Side-chain substitutions in a minibinder against a Cyclobacteriaceae nucleotide-binding protein

The site on this Cyclobacteriaceae nucleotide-binding protein posed a problem of mixed chemistry. Its helices and an adjoining loop presented nonpolar side chains alongside charged residues and backbone polar groups, so a binder had to cover the former without stranding the latter. All structures and binding effects described here were computed, and none was measured.

Target sequence (possibly one domain of the protein): MSKSKIFIVHGHEEGIKQSVARFLEKFDLNPVIINELPSESNTIIEQIEKYGDVDYAIVLMTGDDEGRRKGTDTLQERARQNVILELGYFLGKLGRKHVSVIYEKGVEIPSDFSGIIYIPYDYNEAWKVRLVKELKANGFEIDMNNYF

Starting binder, 75 residues: MSEHEVLQMQWKLAIENGMITAELMKIFKEKGKDLTNADYKRVAELFDIQYYNDLMIEELEEIKAELEKILARNQ

A model of the two together, with the target as the first chain:
Amino acid sequence: MSKSKIFIVHGHEEGIKQSVARFLEKFDLNPVIINELPSESNTIIEQIEKYGDVDYAIVLMTGDDEGRRKGTDTLQERARQNVILELGYFLGKLGRKHVSVIYEKGVEIPSDFSGIIYIPYDYNEAWKVRLVKELKANGFEIDMNNYF
Amino acid sequence: MSEHEVLQMQWKLAIENGMITAELMKIFKEKGKDLTNADYKRVAELFDIQYYNDLMIEELEEIKAELEKILARNQ
Repeated sequence: MSKSKIFIVHGHEEGIKQSVARFLEKFDLNPVIINELPSESNTIIEQIEKYGDVDYAIVLMTGDDEGRRKGTDTLQERARQNVILELGYFLGKLGRKHVSVIYEKGVEIPSDFSGIIYIPYDYNEAWKVRLVKELKANGFEIDMNNYF
Repeated sequence: MSEHEVLQMQWKLAIENGMITAELMKIFKEKGKDLTNADYKRVAELFDIQYYNDLMIEELEEIKAELEKILARNQ
């Protein structure tokens, strides 16, 4: 079995990130997860350049509370801006056929980008089936019978 | 223009900046120190686009801030 690297773009949310990463690991795929960095944006871009030589990117758009408190909104908004920039990066690097967006219910998503694969994250695990279909279409070796 | 529309505009510009970053890194990685005059012109154009996109994102942030003030006062 060959392994392929899949970059996971994420904000501060940990549960969905870990759920996606552990799911990919069950198929001997190699999720690439870069922890959030301090405020230095150049360092973030250099790490993406260093570790972003991957076959596929999964972009997580999480967080369902717009937040009306100014301090909380500032941190959450900066995390969203980094995720959106990284989405653009992987769209430019890999092309839209090699990028999926997994989003939490109620989270706003980019509206003007037709042809991007958007997968709602649900707790009935339908996102897993959709993600596997997209990964298989991109040449990944995945056998769902081993998962169940 | 609603706050939703302002956010979507900002995201469209940010996504473009990400794509431009990918192109810039591809140029530098493939060409190394062997950039032609045409390469330098393309790099300058891409940096100019990112600069103007960042300015527009900042202008949109000002609009969003004003919309939030108006909505808070009309509570």

The starting binder engaged the target through its first helix. Each round was compared with the parent, the best design up to that point. Substitutions always refer to the binder.

Round 1. Ile15→Ser + Met25→Thr lowered the predicted affinity. Ile15 had rested against target Ile84, Gly88, Pro110 and Phe113, of which serine reached only Phe113. Thr25 formed a hydrogen bond with target Glu49 but gave up methionine's packing against that residue, Ile45 and Tyr89. Binder Gln8 and Met19 also lost contact with target Pro110 and Gly92, respectively. The new bond apparently did not repay the lost nonpolar contact.

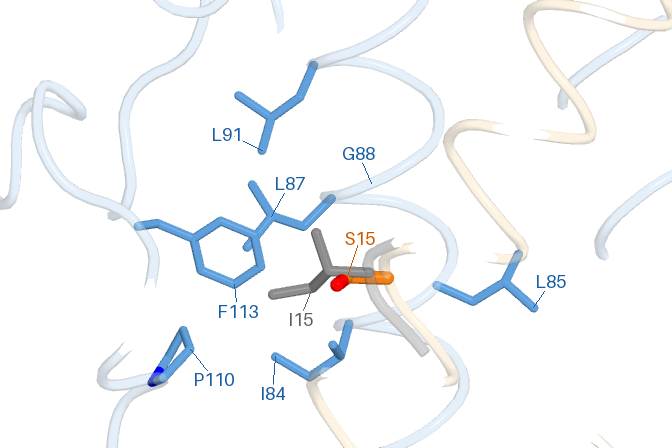
Ile15→Ser near target Ile84, Gly88, Pro110 and Phe113, with the old side chain in gray, the new one in orange and target residues in blue. Dashes in these pictures mark polar contacts in a single prediction; the text follows the consensus of the predictions, so the two can differ.

Round 2. Leu7→Ser + Ala22→Leu was strongly disfavored by the calculation, which found no reliable binding arrangement. Leu7 had only grazed target Glu108, whereas Ala22 lay against target Tyr89, Gly92 and Lys93. Crowding at position 22 was the likelier cause, although the two changes were not separated.

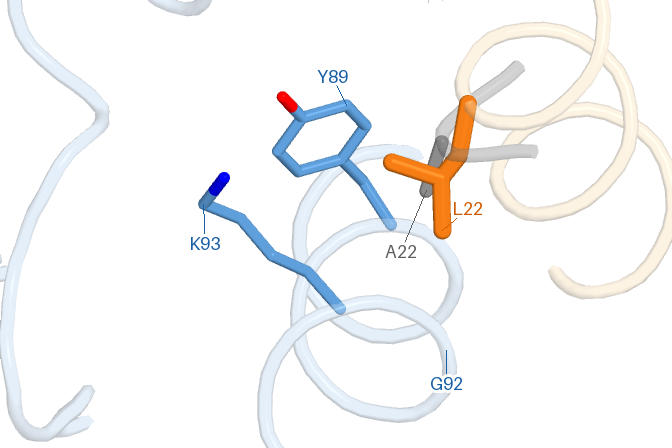
Ala22→Leu beside target Tyr89, Gly92 and Lys93.

Round 3. Gln8→Pro + Ala14→Thr + Ile15→Tyr made the design much less likely to bind, by the model, and its placement became uncertain. Gln8 had hydrogen-bonded to target Glu108 and Ser111 and to the backbone of Ile109 and Ser111. Proline cannot supply these bonds and tends to disrupt helices. Tyrosine may also have overfilled the space around Ile15, while Ala14 had made only marginal contact with target Ile84 and Leu85.

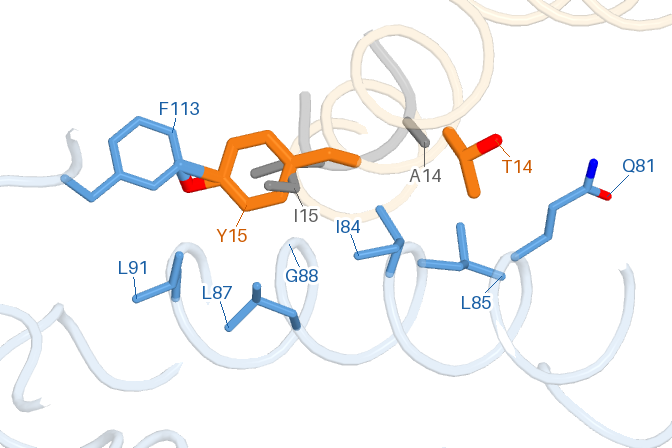
Ile15→Tyr and Ala14→Thr near target Ile84, Leu85, Gly88 and Phe113.

Round 4. Trp11→Tyr + Leu35→Lys + Ala38→Pro raised the predicted affinity, and all three were carried forward. Tyr11 kept tryptophan's packing against target Ile84, Glu108, Ile109 and Pro110, lost Met61, and added a hydrogen bond to the Glu108 backbone. Binder Ala14 also settled against target Ile84. A ring bearing a hydroxyl plausibly suited this partly polar spot. Positions 35 and 38 had no persistent target contact, but could have acted through the binder's fold.

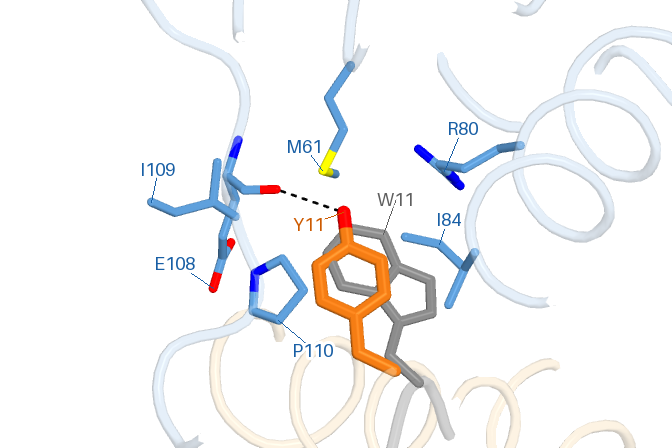
Trp11→Tyr among target Met61, Ile84, Glu108, Ile109 and Pro110.

Round 5. Ala14→Leu + Lys29→Arg was favored by the calculation and became the parent. Leu14 retained the contact with target Ile84 and extended to Gln81. Arg29 approached target Lys93, a like-charge pairing with no obvious benefit, so fuller coverage of the target helix by leucine was the more plausible source of the gain.

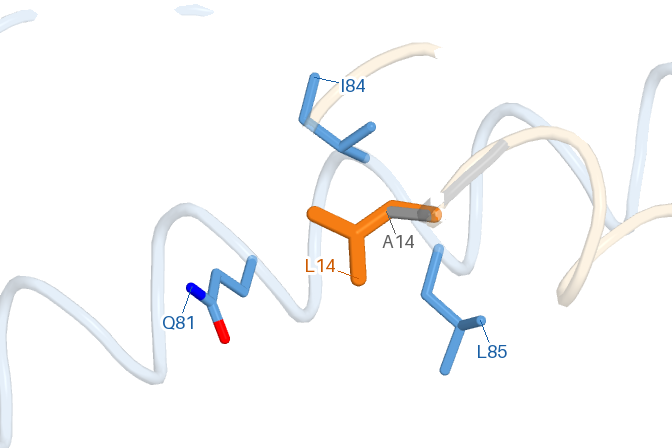
Ala14→Leu beside target Gln81, Ile84 and Leu85.

Round 6. With Tyr51→His + Glu59→Gln, predicted affinity was lower. Neither position contacted the target consistently before or after, so the contacts offered no explanation.

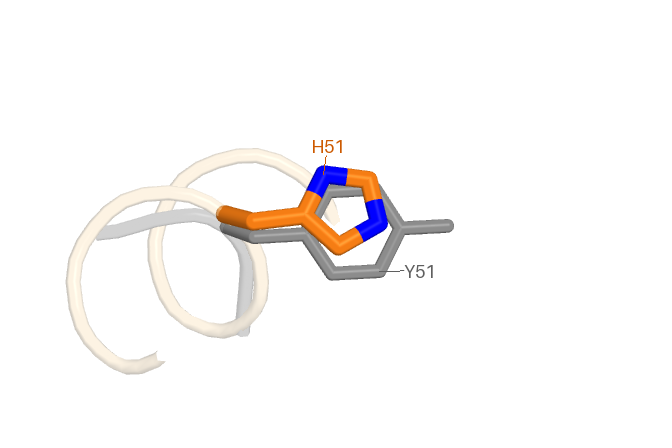
Tyr51→His, with no target residue near enough to be drawn.

Round 7. Gly18→Leu + Ala22→Ile was expected to reduce affinity sharply, and no dependable complex was obtained. Gly18 had skimmed target Leu85, Gly88 and Tyr89, and Ala22 sat one turn along, against target Tyr89, Gly92 and Lys93. Small residues let helices approach closely, and either bulky replacement could have wedged them apart.

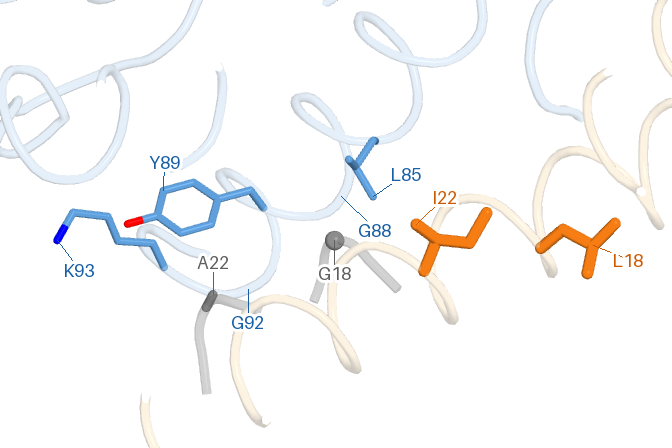
Ala22→Ile and Gly18→Leu, superposed on the parent's pose, near target Leu85, Gly88, Tyr89, Gly92 and Lys93.

Round 8. The calculation disfavored Met25→Leu + Glu68→Gln. In this parent Met25 touched only target Glu49. Leucine kept that contact and added Tyr89, while position 68 stayed clear of the target. The added packing brought no net benefit, and the contacts did not account for the decline.

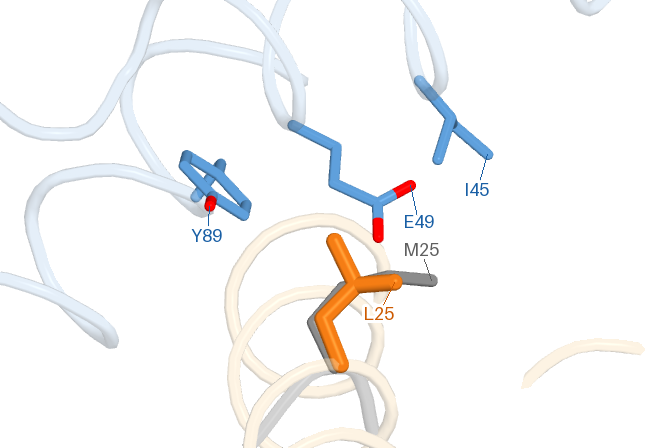
Met25→Leu near target Ile45, Glu49 and Tyr89.

Round 9. Ile15→Asp + Met25→Gln gave a far lower predicted affinity and no well-defined binding mode. Ile15 had been surrounded by target Ile84, Leu87, Gly88, Pro110 and Phe113. Burying a carboxylate there would strip it of water without supplying a partner, which probably mattered more than the change at Met25, beside target Glu49.

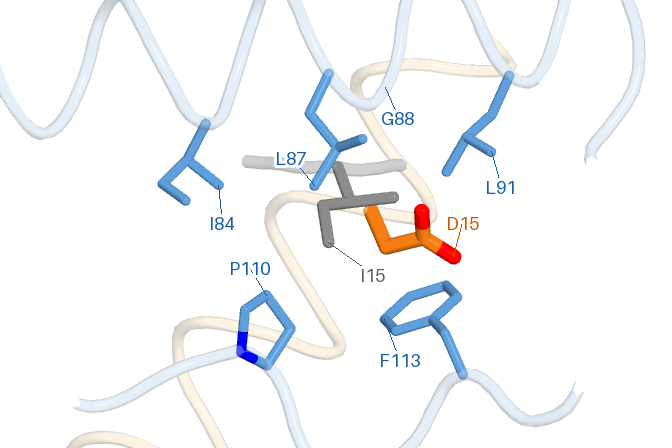
Ile15→Asp, superposed on the parent's pose, among target Ile84, Leu87, Gly88, Pro110 and Phe113.

Round 10. Ile15→Val + Met19→Gln left predicted affinity about the same, and the parent was retained. Valine touched only target Gly88 and Phe113. Gln19 lost methionine's contacts with target Leu91 and Gly92, but kept the packing and backbone-to-backbone hydrogen bond with Gly88. Valine shares isoleucine's nonpolar, β-branched character, which may explain why the reduced contact was tolerated.

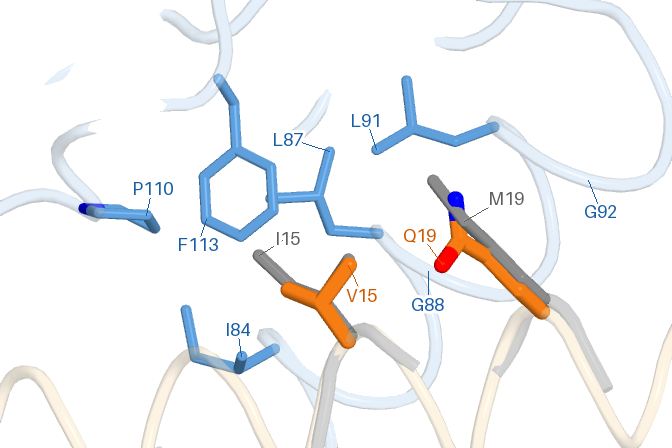
Ile15→Val and Met19→Gln near target Gly88, Leu91, Gly92 and Phe113.

Round 11. By the model, Tyr11→Ile + Leu14→Ser was less likely to bind. Ile11 still met target Ile84 and Pro110, but lost the hydrogen bond to the Glu108 backbone and the contacts that Tyr11 made with Met61 and Ile109 in this parent. Ser14 no longer reached target Gln81. Either loss could have contributed.

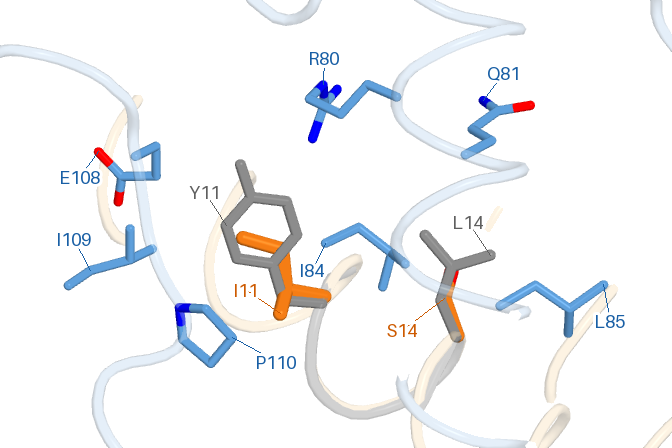
Tyr11→Ile and Leu14→Ser near target Gln81, Ile84, Glu108, Ile109 and Pro110.

Round 12. Gly18→Ala + Lys64→Ala was heavily disfavored by the calculation, and the binder could not be placed with confidence. The pair removed a salt bridge between Lys64 and target Glu77, and added a methyl group where Gly18 faced target Leu85, Gly88 and Tyr89. Together with round 7, this suggested that position 18 had little room for any side chain.

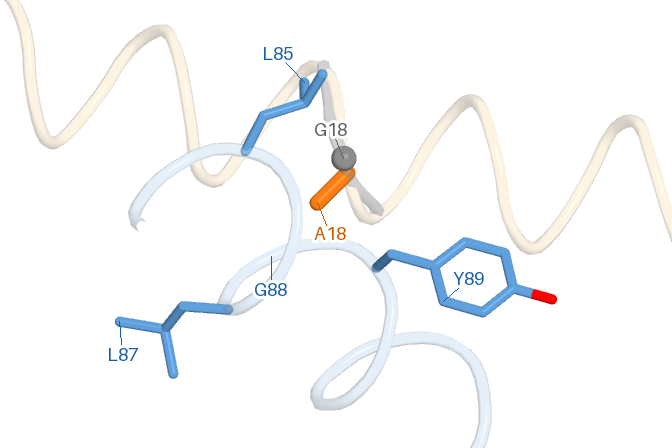
Gly18→Ala, superposed on the parent's pose, facing target Leu85, Leu87, Gly88 and Tyr89.

Round 13. Glu3→Met + Lys64→Glu was essentially neutral in the calculation and was not kept. Position 3 had no lasting target contact, and the charge reversal at position 64 exchanged the salt bridge with target Glu77 for one with Arg80. The original bridge thus seemed replaceable, which pointed further toward Gly18→Ala as the problem in round 12.

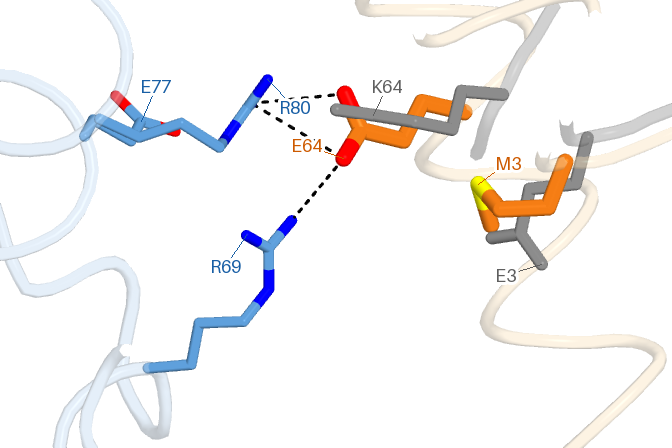
Lys64→Glu and Glu3→Met, with target Arg69, Glu77 and Arg80.

Round 14. Leu14→Ser + Met19→Gln was expected to reduce affinity. Ser14 kept target Ile84 but lost Gln81, and Gln19 again held Gly88 while releasing Leu91 and Gly92. Because Gln19 had been tolerated in round 10, and Ser14 had also accompanied the decline in round 11, shortening position 14 was the more probable cause.

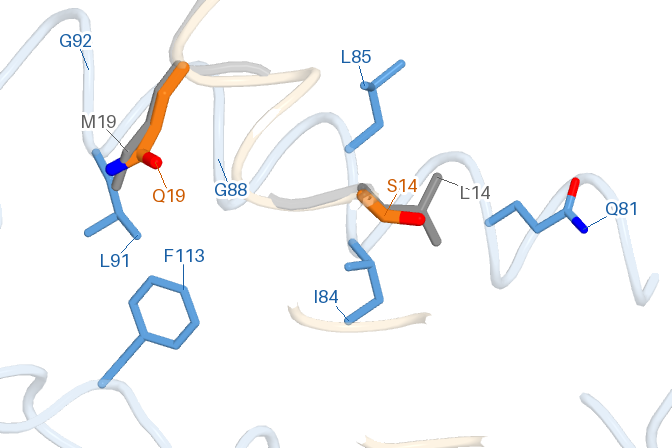
Met19→Gln and Leu14→Ser near target Gln81, Ile84, Gly88, Leu91 and Gly92.

Round 15. After Met9→Glu + Lys26→Arg + Tyr51→His, the design was about as likely to bind as the parent, by the model, and was set aside. None of these positions engaged the target steadily in either form. His51 was therefore tolerated in this combination, leaving round 6 unexplained.

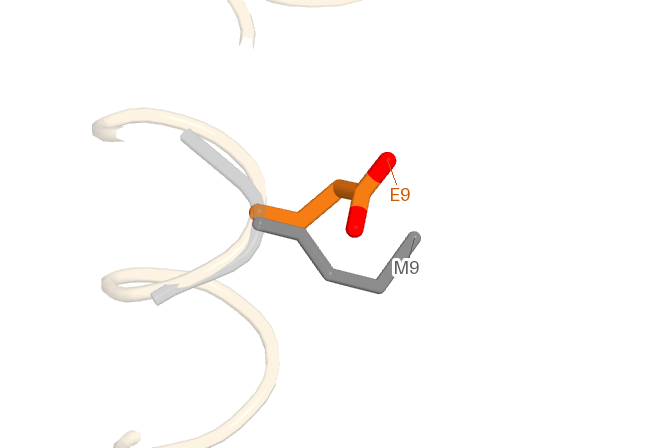
Met9→Glu, with no target residue close enough to be shown.

Round 16. Predicted affinity fell with His4→Lys + Tyr51→His + Glu68→Gln. Lys4 still lay against target Glu108 but lacked histidine's hydrogen bond to it, despite the complementary charge. Binder Met25 regained contact with target Tyr89, and positions 51 and 68 made no regular contact. The lost bond was a plausible cause, although Gln68 had also been present in the decline of round 8.

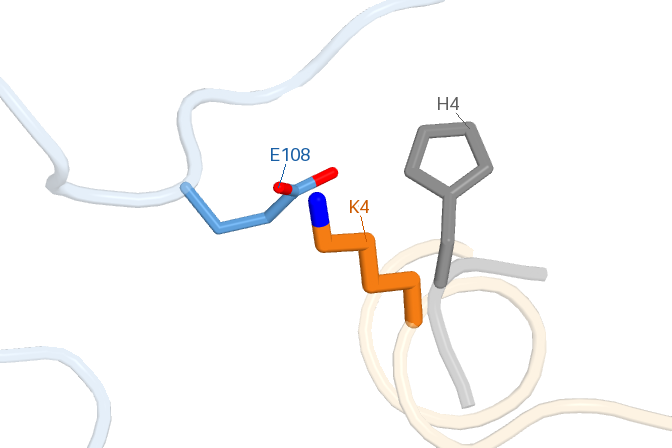
His4→Lys beside target Glu108.

Round 17. Ile15→Leu + Ala22→Asp was expected to reduce affinity greatly, and yielded no trustworthy bound structure. Aspartate put a larger, charged group where Ala22 had fitted against target Tyr89, Gly92 and Lys93, and the nearby lysine apparently offered no rescue. Leucine's different branching may also have fitted poorly among target Ile84, Leu87, Pro110 and Phe113.

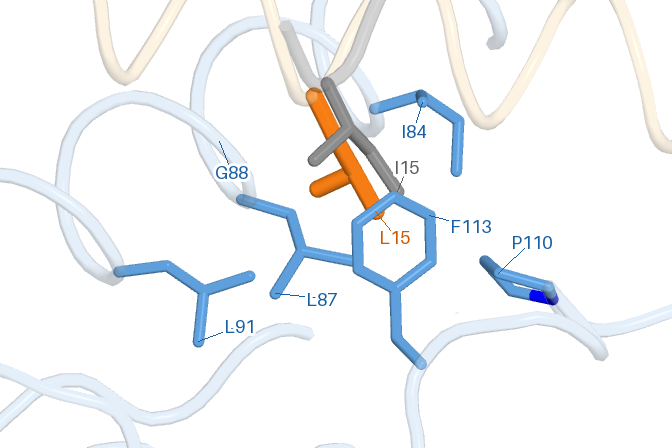
Ile15→Leu, superposed on the parent's pose, among target Ile84, Leu87, Gly88, Pro110 and Phe113.

Round 18. The calculation favored Met56→Ser + Lys64→Trp, and both were retained. Neither new residue held a steady contact with the target, and the salt bridge to target Glu77 disappeared. Elsewhere, binder Leu7 gained packing against target Arg78, Leu14 reached target Leu85, and Arg29 formed a salt bridge with target Glu49. Binder Glu61 also no longer lay near the like-charged target Glu77. The benefit was probably indirect, arising from a shift in how the binder sat.

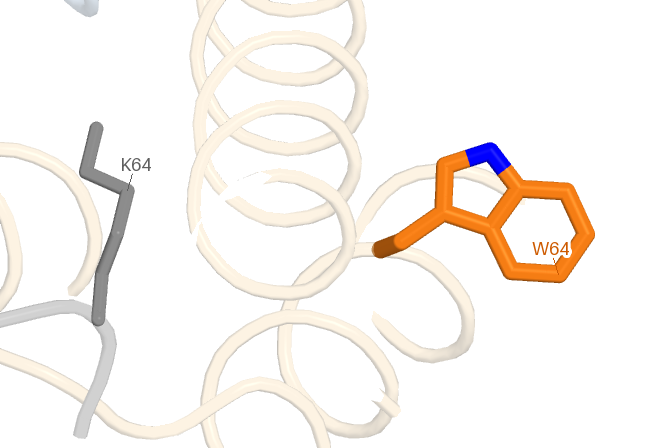
Lys64→Trp, with the parent superposed on the variant's pose and no target residue near enough to be drawn.

The design from round 18 was the best overall, with a confidently modelled interface and a predicted affinity far above that of the starting binder. It carried Trp11→Tyr + Ala14→Leu + Lys29→Arg + Leu35→Lys + Ala38→Pro + Met56→Ser + Lys64→Trp.

Final binder: MSEHEVLQMQYKLLIENGMITAELMKIFREKGKDKTNPDYKRVAELFDIQYYNDLSIEELEEIWAELEKILARNQ

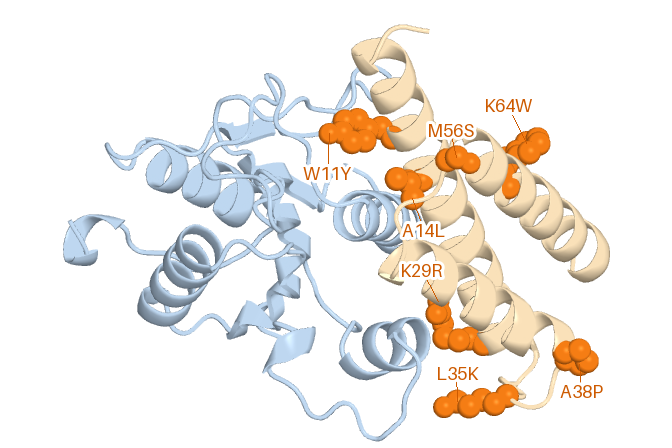
The final complex, with the target in pale blue, the binder in pale orange and side chains that differ from the start as orange spheres.

In this complex the binder's second helix also contributed. Phe47 lay against target Ile44, Ile45, Ile48, Leu85 and Tyr89, and Asp48 hydrogen-bonded to the backbone of target Ile44. Gln50 touched target Leu85, and Tyr51, previously without steady contact, hydrogen-bonded to target Glu86. In the following loop, the backbone of binder Leu55 bonded to target Gln81. The individual value of these contacts was not tested.

Overall, the predictions favored a binder helix with polar, nonpolar and very small residues in sequence along its face. His4 and Gln8 supplied hydrogen bonds to the target loop from Glu108 to Ser111, and Tyr11 combined ring packing with a bond to that loop's backbone. Position 14 was best served by leucine across target Gln81, Ile84 and Leu85. Position 15 called for a β-branched nonpolar residue, isoleucine or valine, near target Gly88 and Phe113. Gly18 and Ala22 appeared to need their small size against the target helix from Leu85 to Lys93, whereas position 19 tolerated glutamine, and no tested variant at position 25 improved on methionine. The predictions argued against proline at position 8, serine at 14, polar, charged or aromatic residues at 15, and any enlargement at 18 or 22. Because substitutions were always made in groups, these preferences remained inferences.